# Nanobody substitutions against an archaeal orotate phosphoribosyltransferase

The target was an archaeal orotate phosphoribosyltransferase, an enzyme of pyrimidine biosynthesis, possibly represented here by a single domain.

Target sequence: MINPYENSIKNYVSIMLIQIKALKIKDESEDPFTYTSGNKGPIYVDNRKIISYPIFKNVIASFFAHILEFEIKEDITCIIGGETAGMSFAEHLADLLNKIYFYVRKQIKGYGIKSRLVGDLNMLKGKAVLIEDLITDGRSKISFIEGIRDNIECNHTLVVFDREQGGAAKLKKMGVTLHSLTTLKDTLKIGKEHNFFNSETYDYVQEYLQDPKSWSEKRNFEWFD

Starting nanobody sequence: QVQLQESGGGLVQAGGSLRLSCAASGRTSSINTMGWFRQAPGKEREFVAAVNVEDGSTYNADSVKGRFTISRDNAKNTVSLQMNSLKPEDTAVYYCAADEGEEVLRDEWDYWGQGTQVTVSS

Modelled complex:
């Protein structure tokens, strides 16, 4: 079935992320953000802010439910949240759909744990989906999927926001389809359409998205691999 | 929700070494990044070093590169800063910090310790 709300989902989520300042955008006249790596960029995302907006959180759960009904061809029985940011969204979705909830522990390098799934493992059945607030380069989502797959089949990941840093392609290589409510590219387009920023800022950020290294070097920012 | 406690500060002669430790307690499983900052008298707090707790990647400020090494002991939920070849300009209060975010800005972290004094005498 076709998801009849796809454009409405992108619009609503994109506008809300900008308005609550979960997504922050710098224009060319401002000093860019400095990430922990030392690299510069005009974009910063902190989707943890969403948990303080209960109407937005409820709508996100409904949008994830629409993806499960219209876009995922498998019968999903278990909703699994990634520790910690994904847990609230996954629990809310599982309650809405009356489905079985678990969460998956973050794997810490050098730390052994016997099971990464938390919940009553005797209740595992069918197939699972991973829920997260955002995806960047995909490394943490790959780790979560590996932890889930020790116990149950999981071929889908749902996120509120795709930062578009190659995560979808990495997940696809392991047989996992990424579903996002919106992306950074769509959010920028929608933000420009609603006058959150002008065409010059849109182009400035688009240049960064296409090649962050070149964007940095053109501006005499040192690039760190 | 997360508490950070530093230890290992003290007085050391130039050229010497110190090892700082930071113990995290509370809901530590949510932490993605831990690190160290420092603040000398009359100066702004500055980034020193950080470690991503999932993949072990480390980042160092240029001023300490090659002299300071950050490491994490996952079993004890501690992060350490090995400080070698200390100079009088390294004298500062050193703060442990932690962040839960997927992306971490150098100047905006979620949790902070109370700090430990490091004094390097000439």
């Amino acid at each position: 079935m076709i998801n009849p709300y796809e454009n409405s989902i992108k619009n609503y989520v994109s506008i809300m992320l900008i308005q609550i300042k979960a997504l922050k955008i710098k224009d060319e006249s401002e000093d860019p953000f400095t990430y922990t790596s030392g690299n510069k960029g005009p974009i910063y995302v902190d989707n943890r802010k969403i948990i303080s907006y209960p109407i937005f959180k409820n709508v996100i759960a409904s949008f994830f439910a629409h993806i499960l009904e219209f876009e995922i061809k498998e019968d999903i029985t278990c909703i699994i949240g990634g520790e910690t940011a994904g847990m609230s969204f996954a629990e809310h979705l599982a309650d809405l759909l009356n489905k079985i909830y678990f969460y998956v522990r973050k794997q810490i390098k050098g730390y052994g744990i016997k099971s990464r799934l938390v919940g009553d493992l005797n209740m595992l059945k069918g197939k699972a989906v991973l829920i997260e607030d955002l995806i960047t380069d995909g490394r943490s989502k790959i780790s979560f999927i590996e932890g889930i797959r020790d116990n149950i089949e999981c071929n889908h990941t749902l996120v509120v926001f795709d930062r578009e840093q190659g995560g979808a392609a990495k997940l696809k290589k392991m047989g996992v389809t990424l579903h996002s409510l919106t992306t950074l590219k769509d959010t920028l387009k929608i933000g420009k359409e609603h006058n959150f920023f002008n065409s010059e800022t849109y182009d400035y950020v688009q240049e960064y998205l296409q090649d962050p290294k070149s964007w940095s070097e053109k501006r005499n920012f040192e690039w760190f691999d | 929700q997360v508490q950070l406690q530093e230890s290992g500060g003290g007085l050391v002669q130039a050229g010497g070494s110190l090892r700082l430790s930071c113990a995290a307690s509370g809901r530590t499983s949510s932490i993605n990044t831990m690190g160290w900052f420092r603040q000398a008298p009359g100066k702004e707090r500055e980034f020193v070093a950080a470690v991503n707790v999932e993949d072990g990647s480390t980042y160092n400020a240029d001023s300490v590169k090659g002299r300071f090494t950050i490491s994490r002991d996952n079993a004890k939920n501690t992060v350490s800063l090995q400080m070698n070849s200390l100079k009088p300009e390294d004298t500062a209060v050193y703060y442990c910090a932690a962040d839960e975010g997927e992306e971490v800005l150098r100047d905006e972290w979620d949790y902070w310790g109370q700090g430990t004094q490091v004094t390097v005498s000439s």

The site on the target included a strand and loop from Phe33 to Ser37, the aromatic Tyr44, the acidic Glu83, and the basic Arg48, Lys106, Arg139, Lys141 and Arg163. All structures and binding outcomes here were predicted from modeled complexes, not measured.

Each design was built on and compared with the incumbent, the best design up to that point. Headings give the nanobody's substitutions, and the residues they contacted belong to the target. Numbering is sequential along each chain and follows no antibody scheme.

## 1. Ile31 to Val, Gly101 to Lys, Glu103 to Ala

Ile31 in CDR1 grazed the target's Lys106, and Gly101 in CDR3 grazed Arg48. Glu103, also in CDR3, lay against Tyr44 and formed a salt bridge with Arg163.

The result was a large predicted loss, with no reliable binding pose. Removing an acid and adding a lysine beside target arginines probably spoiled the charge match.

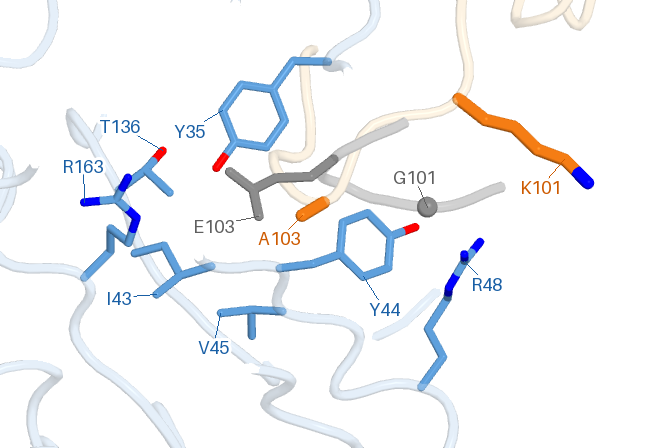
Glu103 to Ala and Gly101 to Lys near the target's Tyr44, Arg48 and Arg163, with old side chains gray, new ones orange and target residues blue. These views use one predicted model apiece and draw its polar contacts as dashes; some don't hold up in repeat predictions, and the text doesn't count them.

## 2. Ser30 to Gly, Glu108 to Ser

Ser30 in CDR1 brushed the target's Thr84 and Lys106, while Glu108 in CDR3 had no lasting contact.

This design was a better predicted binder and became the incumbent. Gly30 lightly touched the same residues and Glu83, and Ser108 made no stable contact. These contacts did not explain the gain.

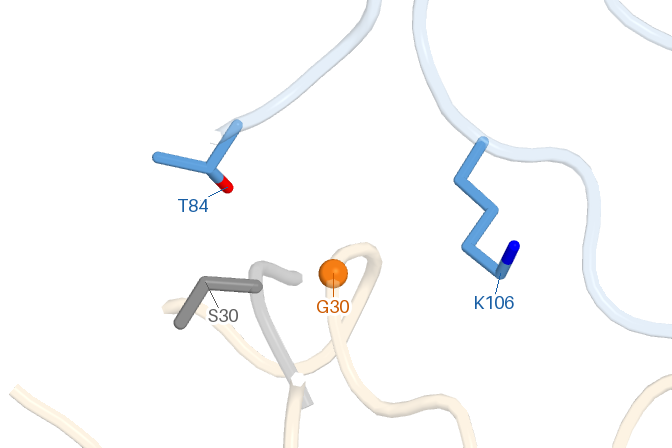
Ser30 to Gly beside the target's Thr84 and Lys106.

## 3. Glu54 to Asp, Glu103 to Leu

Glu54 in CDR2 rested on the target's Arg139. Glu103 held its contacts with Tyr44 and Arg163 and hydrogen-bonded to the Val45 backbone.

A large predicted loss followed. Asp54 formed a salt bridge with Lys106, and Leu103 packed against Tyr44, Val45 and Thr136. Leucine could replace neither the Arg163 salt bridge nor the hydrogen bond, which was the likelier cause.

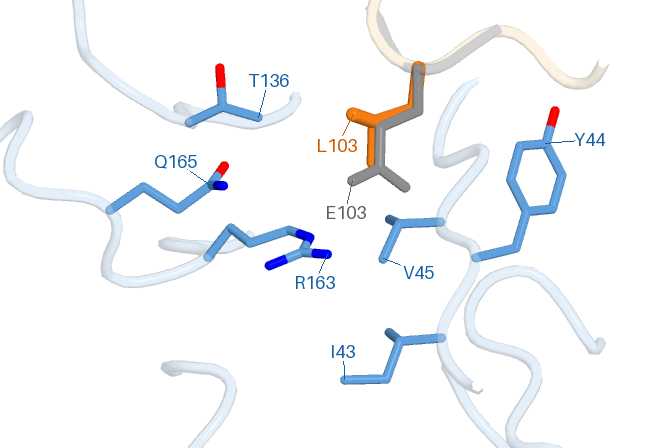
Glu103 to Leu among the target's Tyr44, Val45, Thr136 and Arg163.

## 4. Asp55 to Glu, Glu102 to Thr

Asp55 in CDR2 paired with the target's Arg139, and its backbone hydrogen-bonded to Lys109. Glu102 in CDR3 lay against Leu134, hydrogen-bonded to Thr136 and paired with Lys141.

This was a much poorer predicted binder that lacked a dependable pose. Short, neutral threonine could not keep the Lys141 salt bridge, though the longer acid at 55 may also have fitted badly.

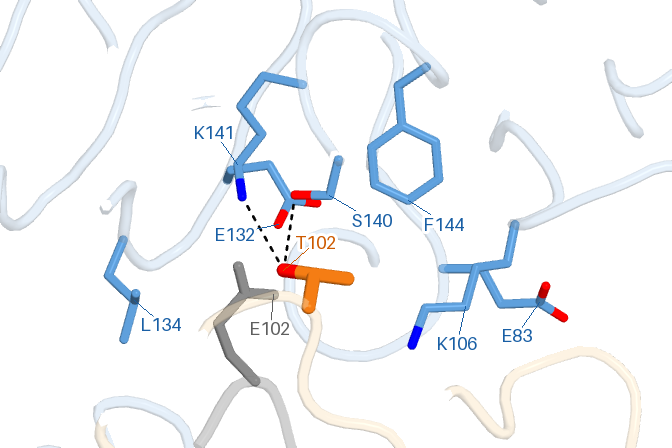
Glu102 to Thr near the target's Leu134, Ser140 and Lys141.

## 5. Asn32 to His, Asp55 to Glu, Arg106 to Tyr

Asn32 in CDR1 hydrogen-bonded to the target's Lys106, and Asp55 paired with Arg139. Arg106 in CDR3 ran along Thr34 and Thr36, hydrogen-bonding to the backbone of both.

The predicted loss was large, and the complex could not be modeled with confidence. A rigid ring may have followed the target strand less well than flexible arginine, but the other substitutions could also have been responsible.

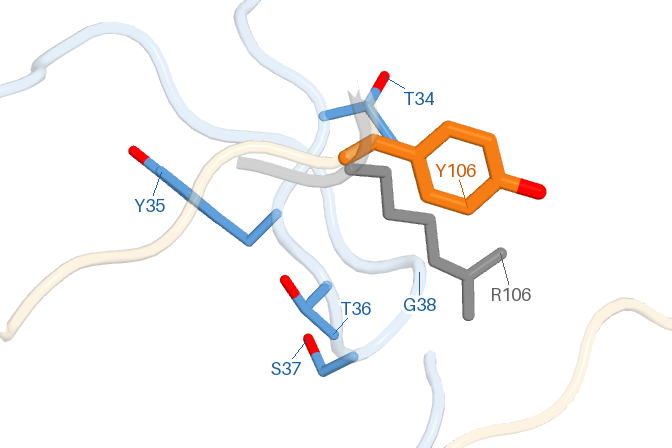
Arg106 to Tyr along the target's Thr34, Tyr35 and Thr36.

## 6. Asp55 to Ser, Tyr59 to Glu

Asp55 contacted the target's Arg139 and Lys109, and Tyr59 in CDR2 lay on Thr36 and Ser37.

Predicted binding was about unchanged, so the incumbent stayed. Ser55 only skimmed its partners, while Glu59 still packed on Thr36 and Ser37. The Arg139 salt bridge and the aromatic ring both appeared dispensable, unless the substitutions offset each other.

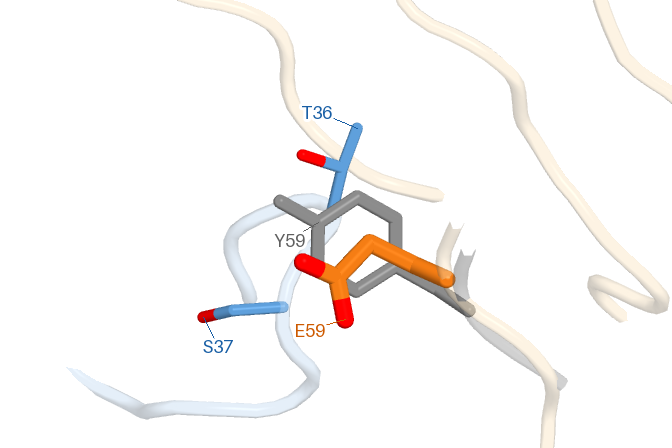
Tyr59 to Glu against the target's Thr36 and Ser37.

## 7. Asn32 to Phe, Glu54 to Gln, Glu103 to Arg

Asn32 hydrogen-bonded to the target's Lys106, Glu54 leaned on Arg139, and Glu103 engaged Tyr44, Val45 and Arg163.

The design was a far poorer predicted binder, with no trustworthy pose. Arginine at 103 would have put a positive charge near Arg163, a plausible cause, and phenylalanine could not keep the side-chain hydrogen bonding of Asn32.

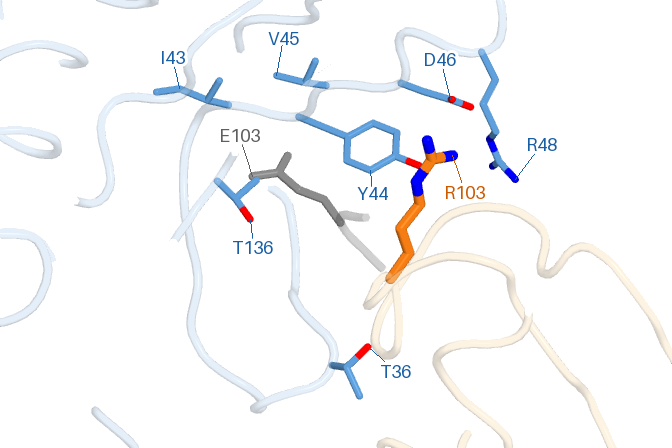
Glu103 to Arg, overlaid on the incumbent's pose, near the target's Tyr44, Val45 and Arg48.

## 8. Ala50 to Asn, Asp55 to Tyr, Arg106 to His

Ala50 in CDR2 just reached the target's Thr36. Asp55 paired with Arg139, and Arg106 followed Thr34 and Thr36.

These substitutions brought a large predicted loss. Asn50 hydrogen-bonded to the Thr36 backbone, and Tyr55 lay on Arg139 and bonded to the Ser140 backbone. His106 kept the Thr34 pairing but traded the backbone of Thr36 for that of Tyr35, and the nanobody's Val104 lost a hydrogen bond to Thr36. Despite the added contacts, the fit around Thr36 may have been disturbed.

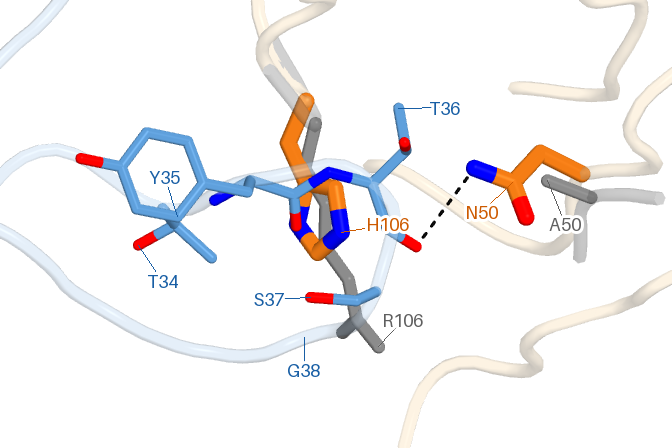
Arg106 to His and Ala50 to Asn beside the target's Thr34, Tyr35 and Thr36.

## 9. Gly30 to Leu, Tyr59 to Phe

Gly30 sat lightly against the target's Glu83, Thr84 and Lys106, and Tyr59 covered Thr36 and Ser37.

The outcome was a predicted loss. Phe59 packed as tyrosine had. Leu30 pressed on Glu83 and Thr84, and the neighboring Ser29 lost its hydrogen bond to Glu83. Leucine may have crowded a spot better suited to a small residue, although the missing hydroxyl at 59 could have contributed.

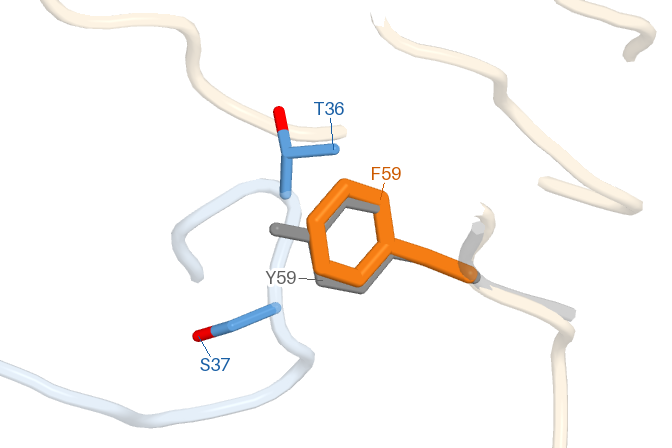
Tyr59 to Phe against the target's Thr36 and Ser37.

## 10. Ser29 to Arg, Glu54 to Ile, Leu105 to Val

Ser29 in CDR1 hydrogen-bonded to the target's Glu83, and Glu54 rested on Arg139. Leu105 in CDR3 nestled among Phe33, Tyr35 and Tyr44.

There was no clear predicted gain or loss, and the incumbent was kept. Arg29 lay on Glu83 and hydrogen-bonded to the target's Tyr103, while Ile54 touched Lys106 and Ser140. Val105 retained the aromatic contacts and added Thr34, suggesting that this patch accepted a smaller nonpolar side chain.

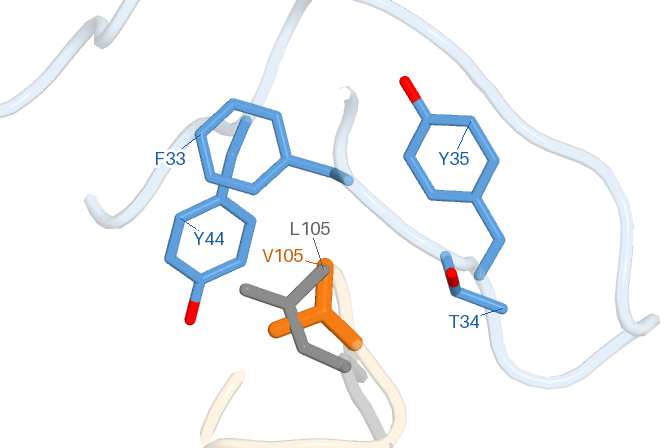
Leu105 to Val among the target's Phe33, Thr34, Tyr35 and Tyr44.

## 11. Ser29 to Phe, Glu103 to Phe, Leu105 to Pro

Ser29 bonded to the target's Glu83, Glu103 paired with Arg163, and Leu105 filled the aromatic patch.

The predicted loss was large, and no convincing pose emerged. Both phenylalanines removed polar contacts, and proline may have distorted CDR3 where it ran beside the target strand.

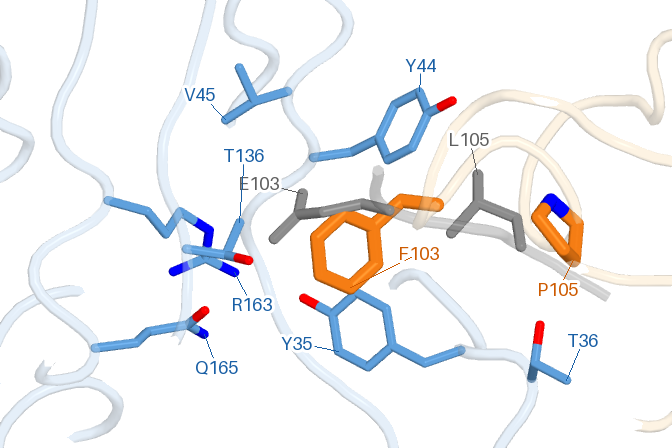
Glu103 to Phe and Leu105 to Pro, overlaid on the incumbent's pose, near the target's Tyr35, Tyr44 and Arg163.

## 12. Tyr59 to Arg, Trp109 to Leu

Tyr59 lay on the target's Thr36 and Ser37, and Trp109 in CDR3 only grazed Thr36.

This was a much poorer predicted binder whose placement was uncertain. Such modest contacts did not explain the loss. Tryptophan may have supported the shape of CDR3, or arginine may have been unwelcome near a basic site.

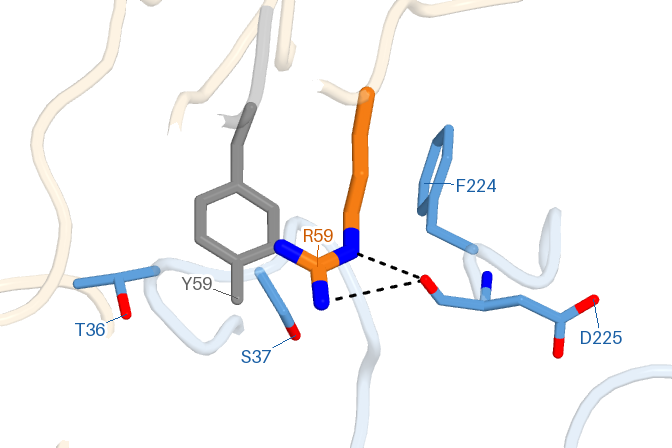
Tyr59 to Arg near the target's Thr36, Ser37 and Phe224.

## 13. Ser29 to Arg, Asp55 to Pro

Ser29 hydrogen-bonded to the target's Glu83, and Asp55 contacted Arg139 and Lys109.

Predicted binding stayed about level, and neither substitution was kept. Arg29 formed a salt bridge with Glu83 and hydrogen-bonded to the target's Lys106, but came close to its like-charged Arg105. Pro55 packed on Arg139 without the charge pair. Favorable and unfavorable changes may have canceled.

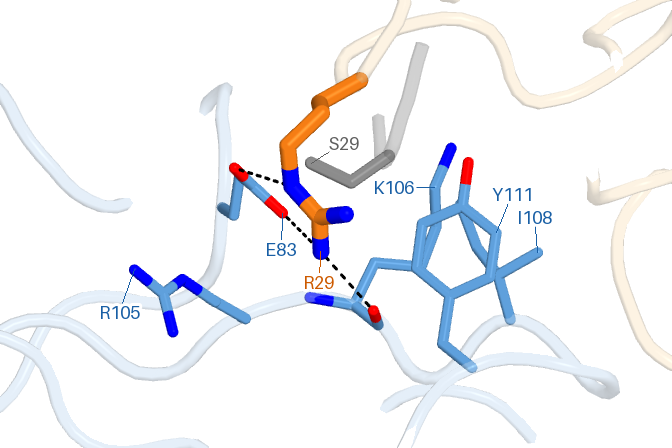
Ser29 to Arg near the target's Glu83, Arg105 and Lys106.

## 14. Ser29 to Tyr, Val53 to Glu, Arg106 to Tyr

Ser29 bonded to the target's Glu83, Val53 in CDR2 brushed Ile108 and Lys109, and Arg106 tracked Thr34 and Thr36.

The design suffered a large predicted loss and had no credible pose. A ring at 106 again accompanied a loss, which pointed to arginine's fit along the strand, though the bulk at 29 or the charge at 53 could also have mattered.

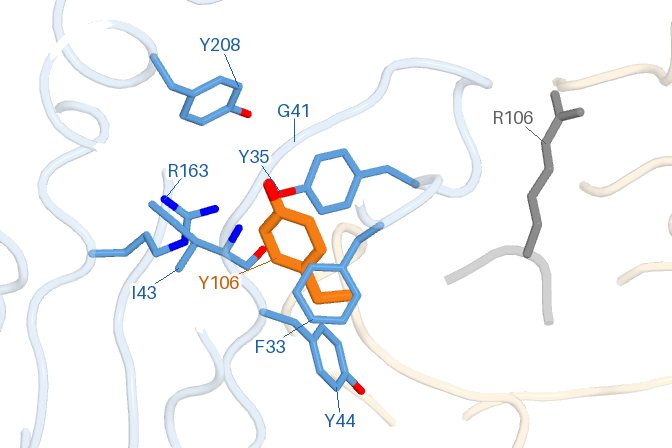
Arg106 to Tyr, overlaid on the incumbent's pose, with the target's Phe33, Tyr35 and Tyr44.

## 15. Glu54 to Asp, Gly101 to Asn

Glu54 rested on the target's Arg139, and Gly101 made only glancing contact with Arg48.

The pair gave a predicted gain and became the incumbent. Asp54 formed a salt bridge with Lys106 and packed on Arg139 and Ser140. Asn101 hydrogen-bonded to Tyr44 and the Val45 backbone and lay against Asp46 and Arg48. The nanobody's Asn52 and Tyr59 also engaged Arg139.

Both substitutions plausibly helped by supplying short polar groups to a polar surface. Since Asp54 was tolerated here, Leu103 looked more clearly responsible for the loss in design 3.

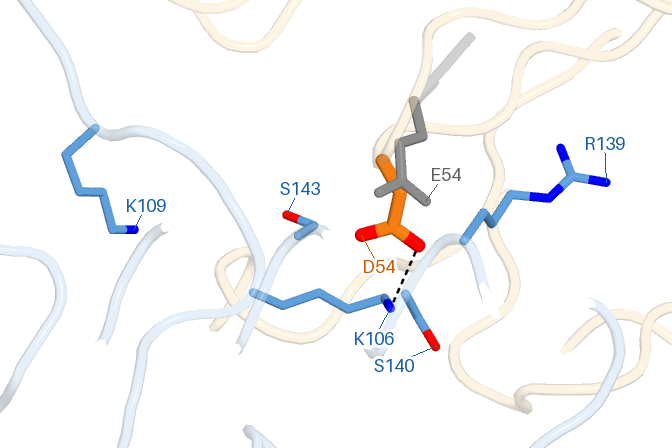
Glu54 to Asp near the target's Lys106, Arg139 and Ser140.

## 16. Thr28 to His, Ser29 to Leu, Val53 to Ile

Thr28 in CDR1 skimmed the target's Gln107 and Lys109, Ser29 hydrogen-bonded to Glu83, and Val53 now packed on Lys106.

This design was a better predicted binder and replaced the incumbent. His28 took over the hydrogen bond to Glu83 and packed against the target's Met87 and Tyr103. Leu29 made only light contact, Ile53 had no lasting contact, and the nanobody's Ser57 gained a hydrogen bond to Arg139. Histidine's ability to both bond and pack was the likeliest benefit, though it was not tested alone.

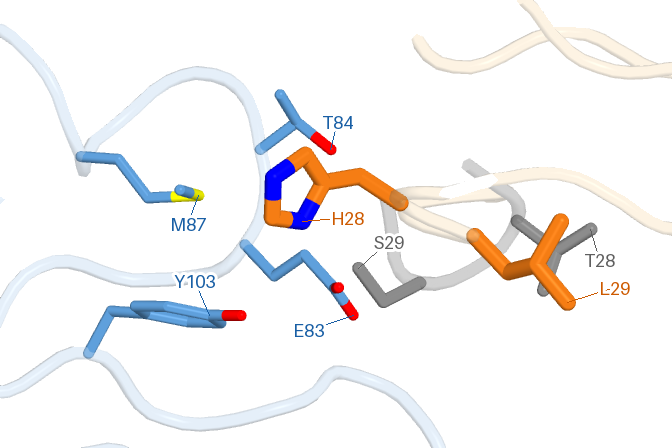
Thr28 to His and Ser29 to Leu near the target's Glu83, Met87 and Tyr103, with the previous nanobody overlaid on the new pose.

## The final design and what the target favored

Design 16 was the best overall, with a confidently modeled interface and a large predicted gain over the start. It carried Thr28 to His, Ser29 to Leu, Ser30 to Gly, Val53 to Ile, Glu54 to Asp, Gly101 to Asn and Glu108 to Ser.

Final nanobody sequence: QVQLQESGGGLVQAGGSLRLSCAASGRHLGINTMGWFRQAPGKEREFVAAVNIDDGSTYNADSVKGRFTISRDNAKNTVSLQMNSLKPEDTAVYYCAADENEEVLRDSWDYWGQGTQVTVSS

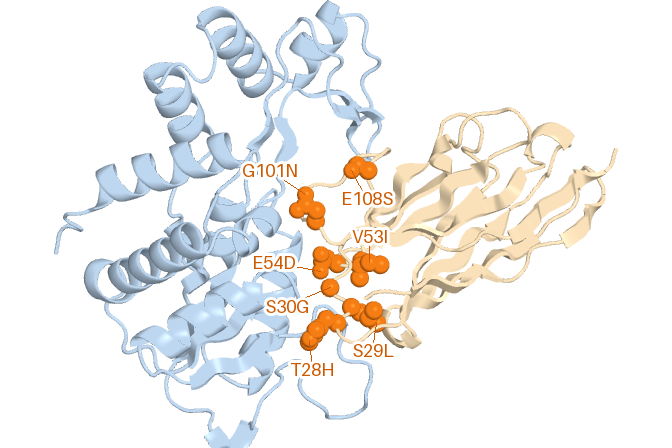
The whole final complex, with the target pale blue, the nanobody pale orange and side chains that differ from the start as orange spheres.

Substitutions were always made in groups, so preferences at single positions remained inferences. In CDR3, the predictions favored Glu103 facing the target's Arg163, Glu102 facing Lys141, and a neutral, polar Asn101 beside Tyr44. They favored leucine or valine at 105 for the target's aromatic patch, with Val104 and Arg106 hydrogen-bonded along Thr34 and Thr36.

In CDR2, they favored Asp54 between the target's Lys106 and Arg139, while positions 55 and 59 allowed some variation. In CDR1, they favored His28 against the target's Glu83, Met87 and Tyr103, with glycine at 30.

The predictions argued chiefly against removing the acid at 103 or placing a ring at 106. With less support, they also disfavored replacing Glu102, Asn32 or Trp109, and introducing aromatics at 29, glutamate or tyrosine at 55, or positive charge at 59 or 101.